Substitutions in a nanobody against a Rap1a immunity protein domain-containing protein

The target is a Rap1a immunity protein domain-containing protein from Paracoccaceae.

Target sequence: MKIRFLAPAALALGLSATLPAHADLVIQGRAAQALQCSALLYMVSDELYSAGYISKGDLDWAQSAAVVMLDHVPGTDEQKAQAMVQRFQKIFATRSLPDLMKEFDKTAPWCKKNFL

Starting nanobody (VHH), numbered sequentially along the chain: QVQLVETGGGLVQPGGSLRLSCTASGFLFALSAMNWVRQAPGKGLEWLSGITPLDGDTYYADSVKGRFTISRDNAKNTLYLQMNSLQPDDTAVYFCAKGLRIGLPVPSDFDDYIWGQGTQVTVSS

Here is the predicted structure of the unmutated complex.
Amino acid sequence: MKIRFLAPAALALGLSATLPAHADLVIQGRAAQALQCSALLYMVSDELYSAGYISKGDLDWAQSAAVVMLDHVPGTDEQKAQAMVQRFQKIFATRSLPDLMKEFDKTAPWCKKNFL
Amino acid sequence: QVQLVETGGGLVQPGGSLRLSCTASGFLFALSAMNWVRQAPGKGLEWLSGITPLDGDTYYADSVKGRFTISRDNAKNTLYLQMNSLQPDDTAVYFCAKGLRIGLPVPSDFDDYIWGQGTQVTVSS
């Protein structure tokens, strides 16, 4: 799987909706919530920072927090990274950056409370 | 916190080889572009090589292409630089670096890098 995050328009590359064969990880329940939180705080925050919606300090906090939240997700770090990429692509396929900023503001406190 | 610790530096004769390691913690190493940068005595920072997340595509400065090989072991959270055919001009402190952005290594944007402490490489008779 090739990863290029230089621009949000790259999301149109049409990656598979199923998990890659490398990521045999089945993620359900609380682990799925942690993965969603991690993708929002690690990957969506990077796009929000690039677009000027959040500060460097907010990005740094969010990505550090996401690493801790990934302890709730089973699998190797590489499997988790691939799962996060798939989740990120699903999020960006259906939402604009302003909508993601609103979701970030609403959801980050919940993620913090439940996984930190 | 993001931490990067370089090891493997030392004294080597011209024409020799050395392998540097960088152990990472505090971030998702597998999803991070990683870089090697050096600073020779009295000179500025010189980007040497970068490697993409997951796929591990590699990029090299012309000054080291063909002599240096970057690699990563995502299972061990470790970045490597194999340095061959070393010459006195390769004498420098070598740094492992993580870019702030997810994605391709960015050769010229050092202000956004997170740096290790560096490891000294000295090439001398």

All structures and binding outcomes described here are computed predictions, not measurements.

Mutant 1. Ile102→Asn alters CDR3 of the binder, where the isoleucine rests against target Phe5, Tyr42, Met43 and Asp46. Predicted affinity goes down, and the starting design remains the incumbent, the best design so far. The mutant cannot be placed on the target with confidence. Asparagine is close to isoleucine in size but polar, so the likely cost is that of burying an amide against a largely aromatic and aliphatic patch.

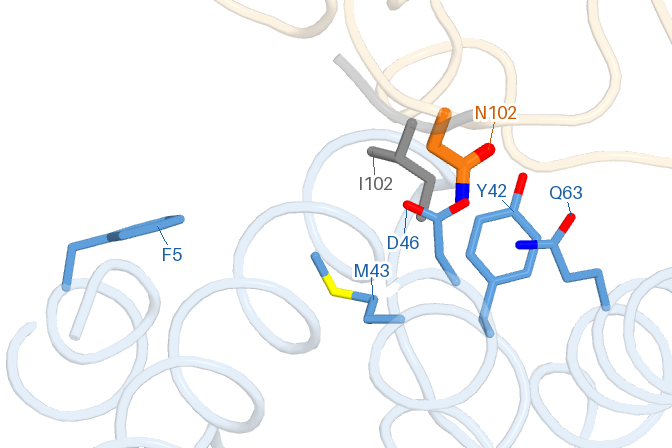
Ile102→Asn, with the old side chain in gray, the new one in orange, and target Phe5, Tyr42, Met43, Asp46 and Gln63 in blue. Only one of the repeated predictions is pictured each time, with dashes for its possible hydrogen bonds; the text counts only contacts that most of the models share.

Mutant 2. Arg101→Val replaces the neighboring CDR3 residue, which lies along target Asp46, Tyr49 and Ser50, forming a salt bridge with Asp46 and a hydrogen bond to Ser50. The prediction is a worse binder, and the incumbent stands. No reliable binding geometry emerges. Valine has neither the charge to pair with a carboxylate nor a side-chain donor for the serine, and its short reach probably adds to the loss.

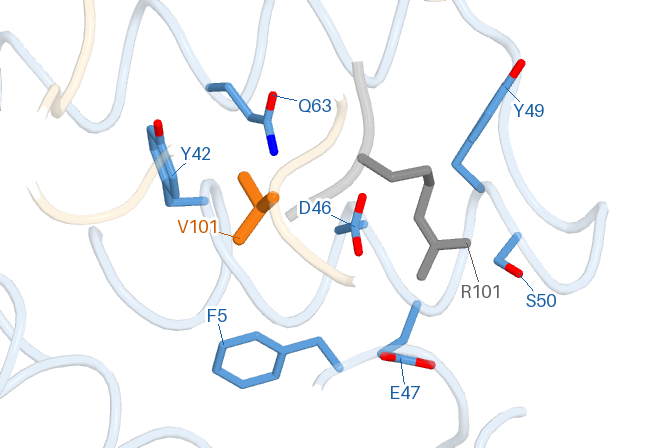
Arg101→Val laid onto the earlier design's pose, with target residues including Asp46, Glu47, Tyr49 and Ser50.

Mutant 3. Ser32→Arg lengthens a CDR1 side chain that only grazes target Tyr42. This substitution is expected to raise affinity for the target, and the mutant becomes the incumbent. Arg32 hydrogen-bonds to target Tyr42 and Gln63, and the binder settles differently. In CDR3, backbone hydrogen bonds now link Leu100 to target Gln63 and Asp111 to target Lys56, while Asp112 hydrogen-bonds to target Tyr49. In exchange, binder Leu31 leaves target Met43, and Leu100 leaves target Tyr49 and Leu59. The new polar network appears to outweigh the lost packing, so the benefit may come as much from the repositioning as from the arginine's own bonds.

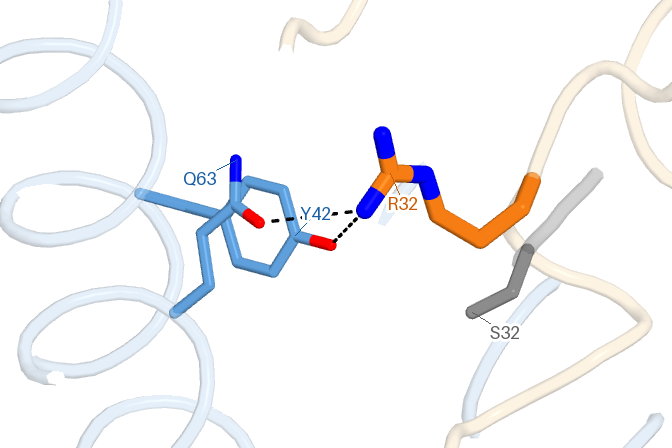
Ser32→Arg with target Tyr42 and Gln63.

Mutant 4. Leu31→Arg/Gly56→Arg changes CDR1 and CDR2. Binder Leu31 sits against target Tyr42, Ala81 and Met84, whereas Gly56 has no persistent partner. Computed affinity is sharply down, and neither substitution is kept. The model finds no dependable arrangement for the complex. A charge driven into the nonpolar surroundings of Leu31 is a plausible cause, although an effect of Arg56 cannot be excluded.

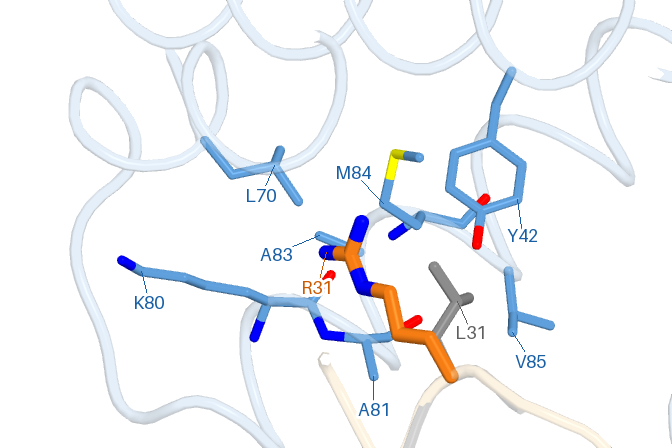
Leu31→Arg laid onto the earlier design's pose, with target residues including Tyr42, Lys80, Ala81 and Met84.

Mutant 5. Arg101→Asn/Asp111→Arg removes an arginine from one part of CDR3 and adds one to another. Arg101 engages target Asp46, Tyr49 and Ser50, and Asp111 has a backbone hydrogen bond with target Lys56. The pair makes a far worse binder by prediction, and the incumbent holds. The mutant's position on the target is unresolved. Asparagine cannot preserve the salt bridge to Asp46, and Arg111 would bring positive charge near the target lysine, so either change could be responsible.

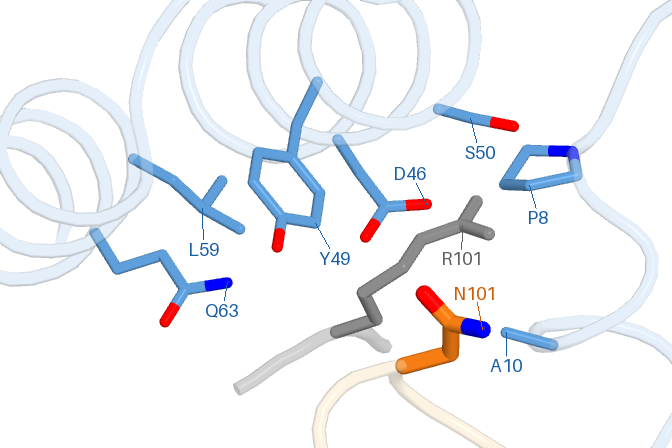
Arg101→Asn laid onto the earlier design's pose, with target residues including Asp46, Tyr49 and Ser50.

Mutant 6. Thr52→Leu/Leu54→Asn lies in CDR2, where Thr52 touches target Leu13 and Leu54 covers Ala81, Gln82 and Val85 on a target helix. These substitutions are expected to lower affinity greatly and are not carried forward. The binder moves: Leu52 meets target Ala10, Asn54 retains only Gln82, and binder Leu31 picks up target Phe88. Loss of nonpolar cover over Ala81 and Val85 is a reasonable explanation, but the bulkier residue at position 52 may contribute.

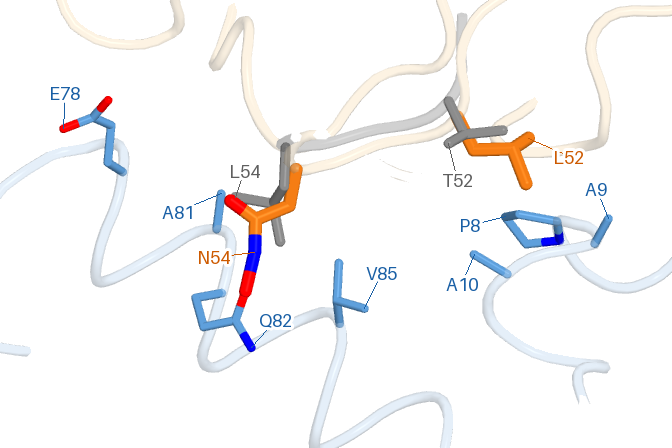
Thr52→Leu/Leu54→Asn with target residues including Ala10, Ala81, Gln82 and Val85.

Mutant 7. Arg101→Tyr/Ile102→Asn changes adjacent CDR3 residues that converge on target Asp46. Arg101 supplies the salt bridge and also contacts target Tyr49 and Ser50, while Ile102 lies against Tyr42 and Asp46 and bonds to the latter through its backbone. Predicted affinity falls steeply, leaving the incumbent in place. No trustworthy pose is obtained. The result agrees with the single substitutions at these positions and probably reflects the loss of both charge pairing and nonpolar packing.

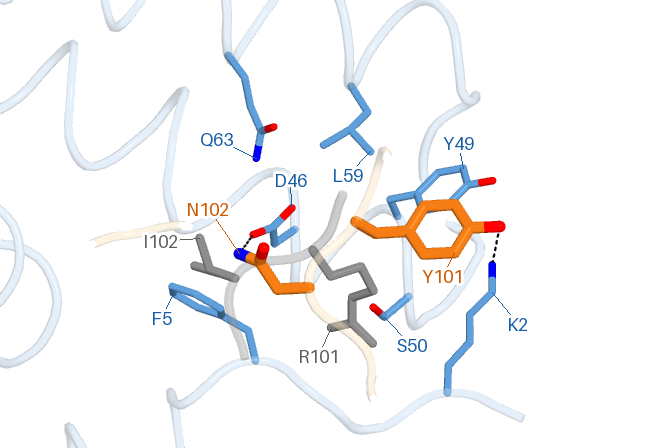
Arg101→Tyr/Ile102→Asn with target residues including Phe5, Asp46, Tyr49 and Ser50.

Mutant 8. Leu104→Ile exchanges isomers at a CDR3 position that makes no lasting contact with the target. The modelled result is a worse binder, so leucine stays. Ile104 also lacks a stable partner, but the binder changes position. Its Leu100 regains target Tyr49 and Leu59, while its Leu54 comes away from target Ala81, Gln82 and Val85. Branching closer to the backbone may alter the shape of CDR3 and, indirectly, cost CDR2 its packing.

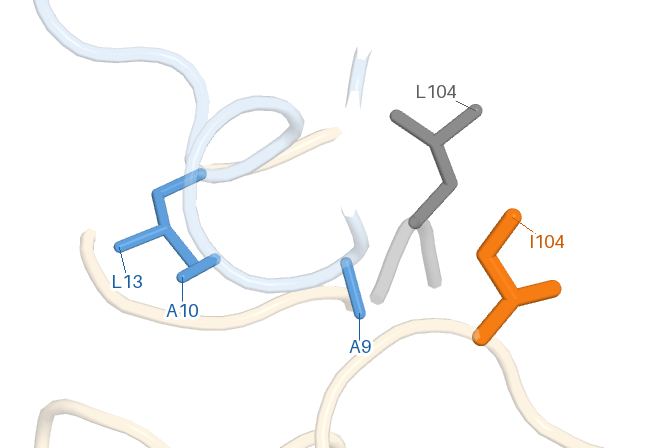
Leu104→Ile with target Ala9, Ala10 and Leu13.

Mutant 9. Phe27→Tyr adds a hydroxyl to a CDR1 ring with no consistent target contact. The substitution is expected to raise affinity, and it joins Arg32 in the new incumbent. Tyr27 does not engage the target steadily either, so the contacts do not explain the gain. An influence on the conformation of CDR1 is possible but speculative.

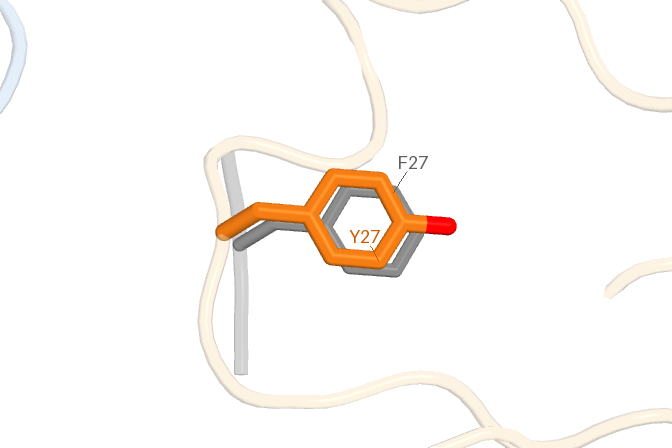
Phe27→Tyr, with no target residue close enough to be drawn.

Mutant 10. Thr52→Ser/Ile102→Val trims a carbon from a side chain in each of CDR2 and CDR3. In this incumbent Thr52 has no regular target partner, and Ile102 touches target Tyr42 and Asp46, with a backbone hydrogen bond to Asp46. Computed affinity is down by a wide margin, and both substitutions are dropped. Ser52 remains unengaged and Val102 keeps the isoleucine's partners, so the contact pattern offers no explanation. Valine may fill the space less completely, or Thr52 may help support its own loop.

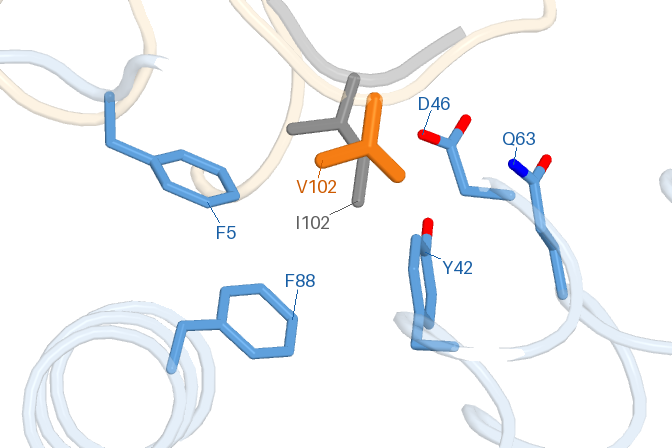
Ile102→Val with target Phe5, Tyr42, Asp46, Gln63 and Phe88.

Mutant 11. Arg32→Ala/Ile102→Met replaces the CDR1 arginine that hydrogen-bonds to target Tyr42 and Gln63, together with the CDR3 isoleucine beside target Tyr42 and Asp46. The prediction is a better binder, and the incumbent now carries Tyr27, Ala32 and Met102. Ala32 has no stable contact. Met102 keeps the isoleucine's partners and its backbone bond to Asp46, and extends to target Met43 and Phe88. As the binder shifts, its Lys98 hydrogen-bonds to target Gln63, Leu100 meets target Asp60, and Tyr113 forms a backbone hydrogen bond with target Lys56. Binder Leu31 loses target Ala81, and Arg101 loses its hydrogen bond to target Ser50. The longer, flexible methionine probably fits the nonpolar patch more fully while Lys98 stands in for Arg32 at Gln63, but neither substitution is tested alone.

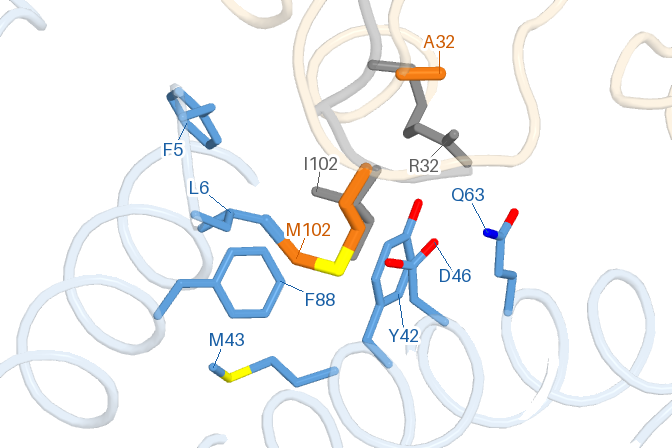
Arg32→Ala/Ile102→Met with target residues including Tyr42, Met43, Asp46, Gln63 and Phe88.

Mutant 12. Leu28→Arg places a charge in CDR1, where the leucine leans on target Asp77 and Ala81. Predicted affinity drops heavily, and the incumbent is unchanged. The complex is too uncertain for new contacts to be assigned. Although Asp77 could in principle pair with arginine, the site seems to favor compact nonpolar packing, and nearby target Lys80 may oppose another positive charge.

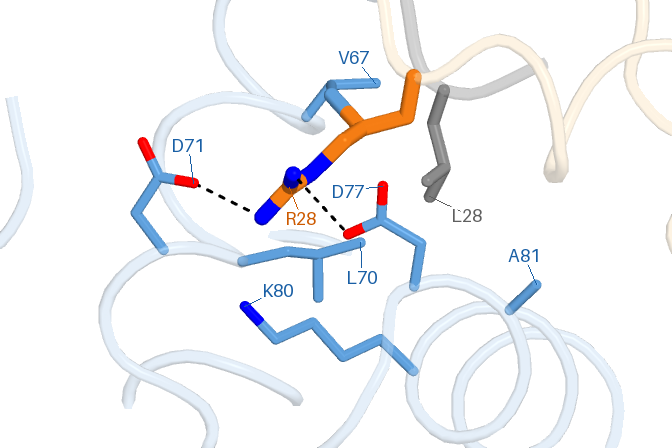
Leu28→Arg with target residues including Leu70, Asp77, Lys80 and Ala81.

Mutant 13. Leu28→Arg/Leu100→Lys combines the same change beside target Asp77 and Ala81 with one in CDR3. There, Leu100 lies against target Lys56 and Asp60 and has a backbone hydrogen bond with Gln63. The computed outcome is a far worse binder, and both leucines are retained. Again no credible binding mode is found. Because Leu28→Arg causes a large predicted loss by itself, this mutant shows only that Lys100 does not rescue it.

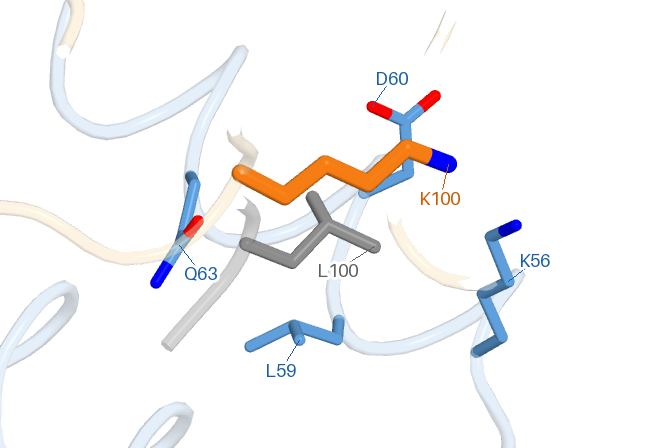
Leu100→Lys with target Lys56, Leu59, Asp60 and Gln63.

Mutant 14. Leu54→Phe puts an aromatic ring at the CDR2 position facing target Ala81, Gln82 and Val85. The substitution is expected to lower affinity substantially and is not adopted. Phe54 touches the same residues, but the binder is displaced. The contact partners alone do not account for the loss. Taken with the Asn54 double mutant, it suggests that this helical surface favors the size and shape of leucine as well as its nonpolar character.

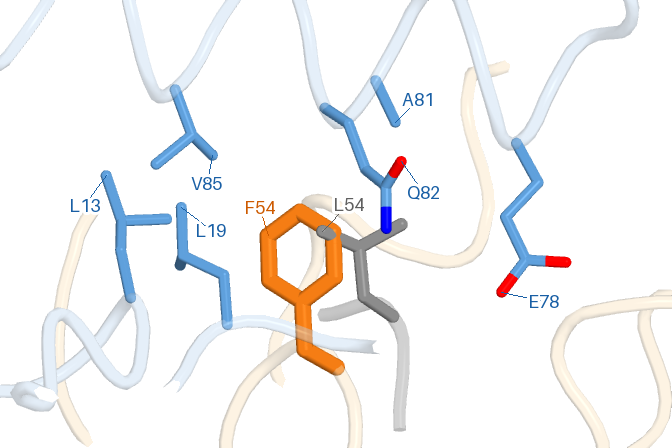
Leu54→Phe with target residues including Glu78, Ala81, Gln82 and Val85.

Mutant 15. Arg101→Leu gives an aliphatic side chain to the CDR3 position that forms the salt bridge with target Asp46 and runs along Tyr49 and Ser50. Modelled affinity is far down, and Arg101 stays. The mutant has no well-defined placement. Leucine could offer some packing against the tyrosine, but like valine, asparagine and tyrosine at this position it carries no charge, which points to the salt bridge as the likely requirement.

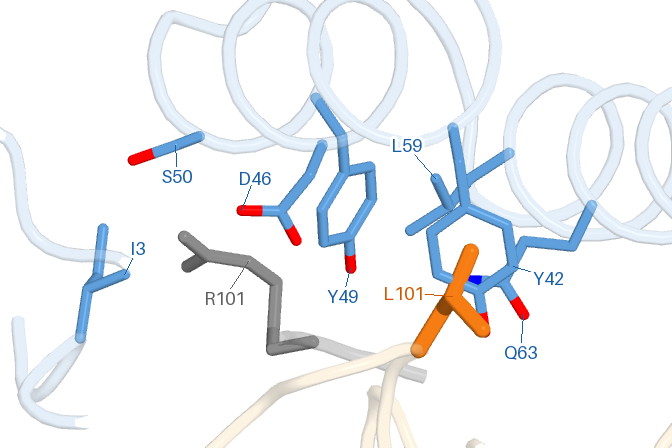
Arg101→Leu laid onto the earlier design's pose, with target residues including Asp46, Tyr49 and Ser50.

Mutant 16. Leu31→Glu/Arg101→Ile alters CDR1, where Leu31 now nestles against target Tyr42, Met84 and Phe88, and CDR3, where Arg101 engages target Asp46, Tyr49 and Ser50. The prediction is a far worse binder, and the incumbent stands. No convincing complex is modelled. The mutant would put a carboxylate in a nonpolar patch and remove the charge partner of Asp46, and the share of each cannot be separated.

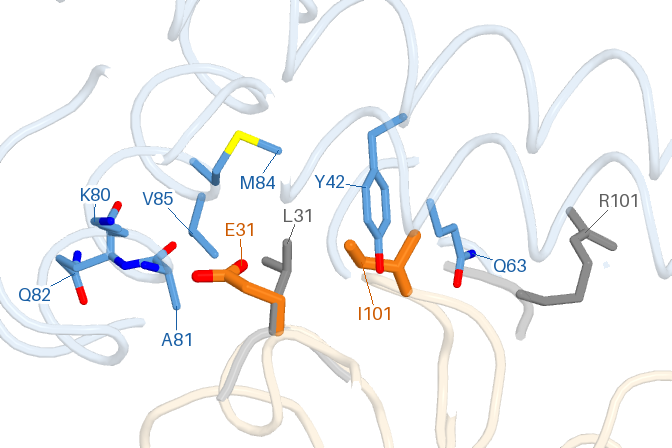
Leu31→Glu/Arg101→Ile laid onto the earlier design's pose, with target residues including Tyr42, Gln63, Ala81 and Met84.

The best design overall is mutant 11, which differs from the start by Phe27→Tyr/Ser32→Ala/Ile102→Met. It is predicted to bind far better than the starting nanobody, and its interface is modelled with confidence.

Final design: QVQLVETGGGLVQPGGSLRLSCTASGYLFALAAMNWVRQAPGKGLEWLSGITPLDGDTYYADSVKGRFTISRDNAKNTLYLQMNSLQPDDTAVYFCAKGLRMGLPVPSDFDDYIWGQGTQVTVSS

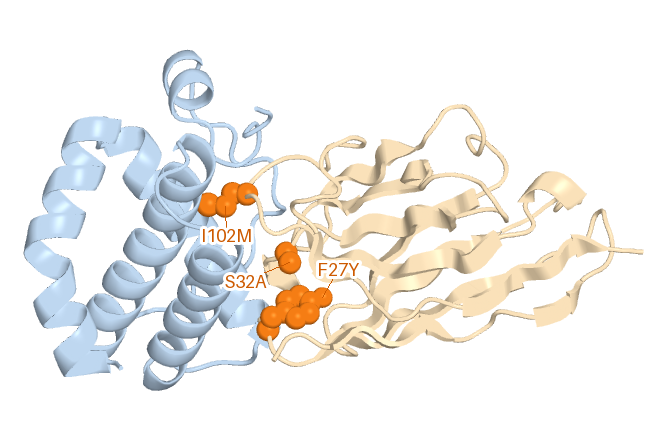
The whole final complex, with the target in pale blue, the binder in pale orange, and the side chains that differ from the start as orange spheres.

The predictions favor a binder whose CDR3 meets the target helix around Asp46 with a positive charge and a nonpolar side chain next to each other. Binder Arg101 provides the salt bridge, and every mutant lacking it fares worse. Position 102 is best served by a long nonpolar residue reaching target Tyr42, Met43 and Phe88, as methionine does in the design that also carries Ala32. The rest of CDR3 adds hydrogen bonds, many through the backbone: Lys98 and Leu100 to target Gln63, Asp111 and Tyr113 to target Lys56, and Asp112 to target Tyr49.

Along the target's helical surface from Asp77 to Phe88, the predictions favor leucine at binder positions 28, 31 and 54. They also prefer tyrosine to phenylalanine at position 27, for no evident interfacial reason, while position 32 accepts arginine or, alongside Met102, alanine. They disfavor arginine at 28, phenylalanine at 54, an uncharged residue at 101 and asparagine at 102. On the weaker evidence of double mutants, they also argue against charge at 31, asparagine at 54 and valine at 102. Conservative changes outside the contact surface deserve caution too, since isoleucine at 104 is enough to shift the binder and lower its predicted affinity.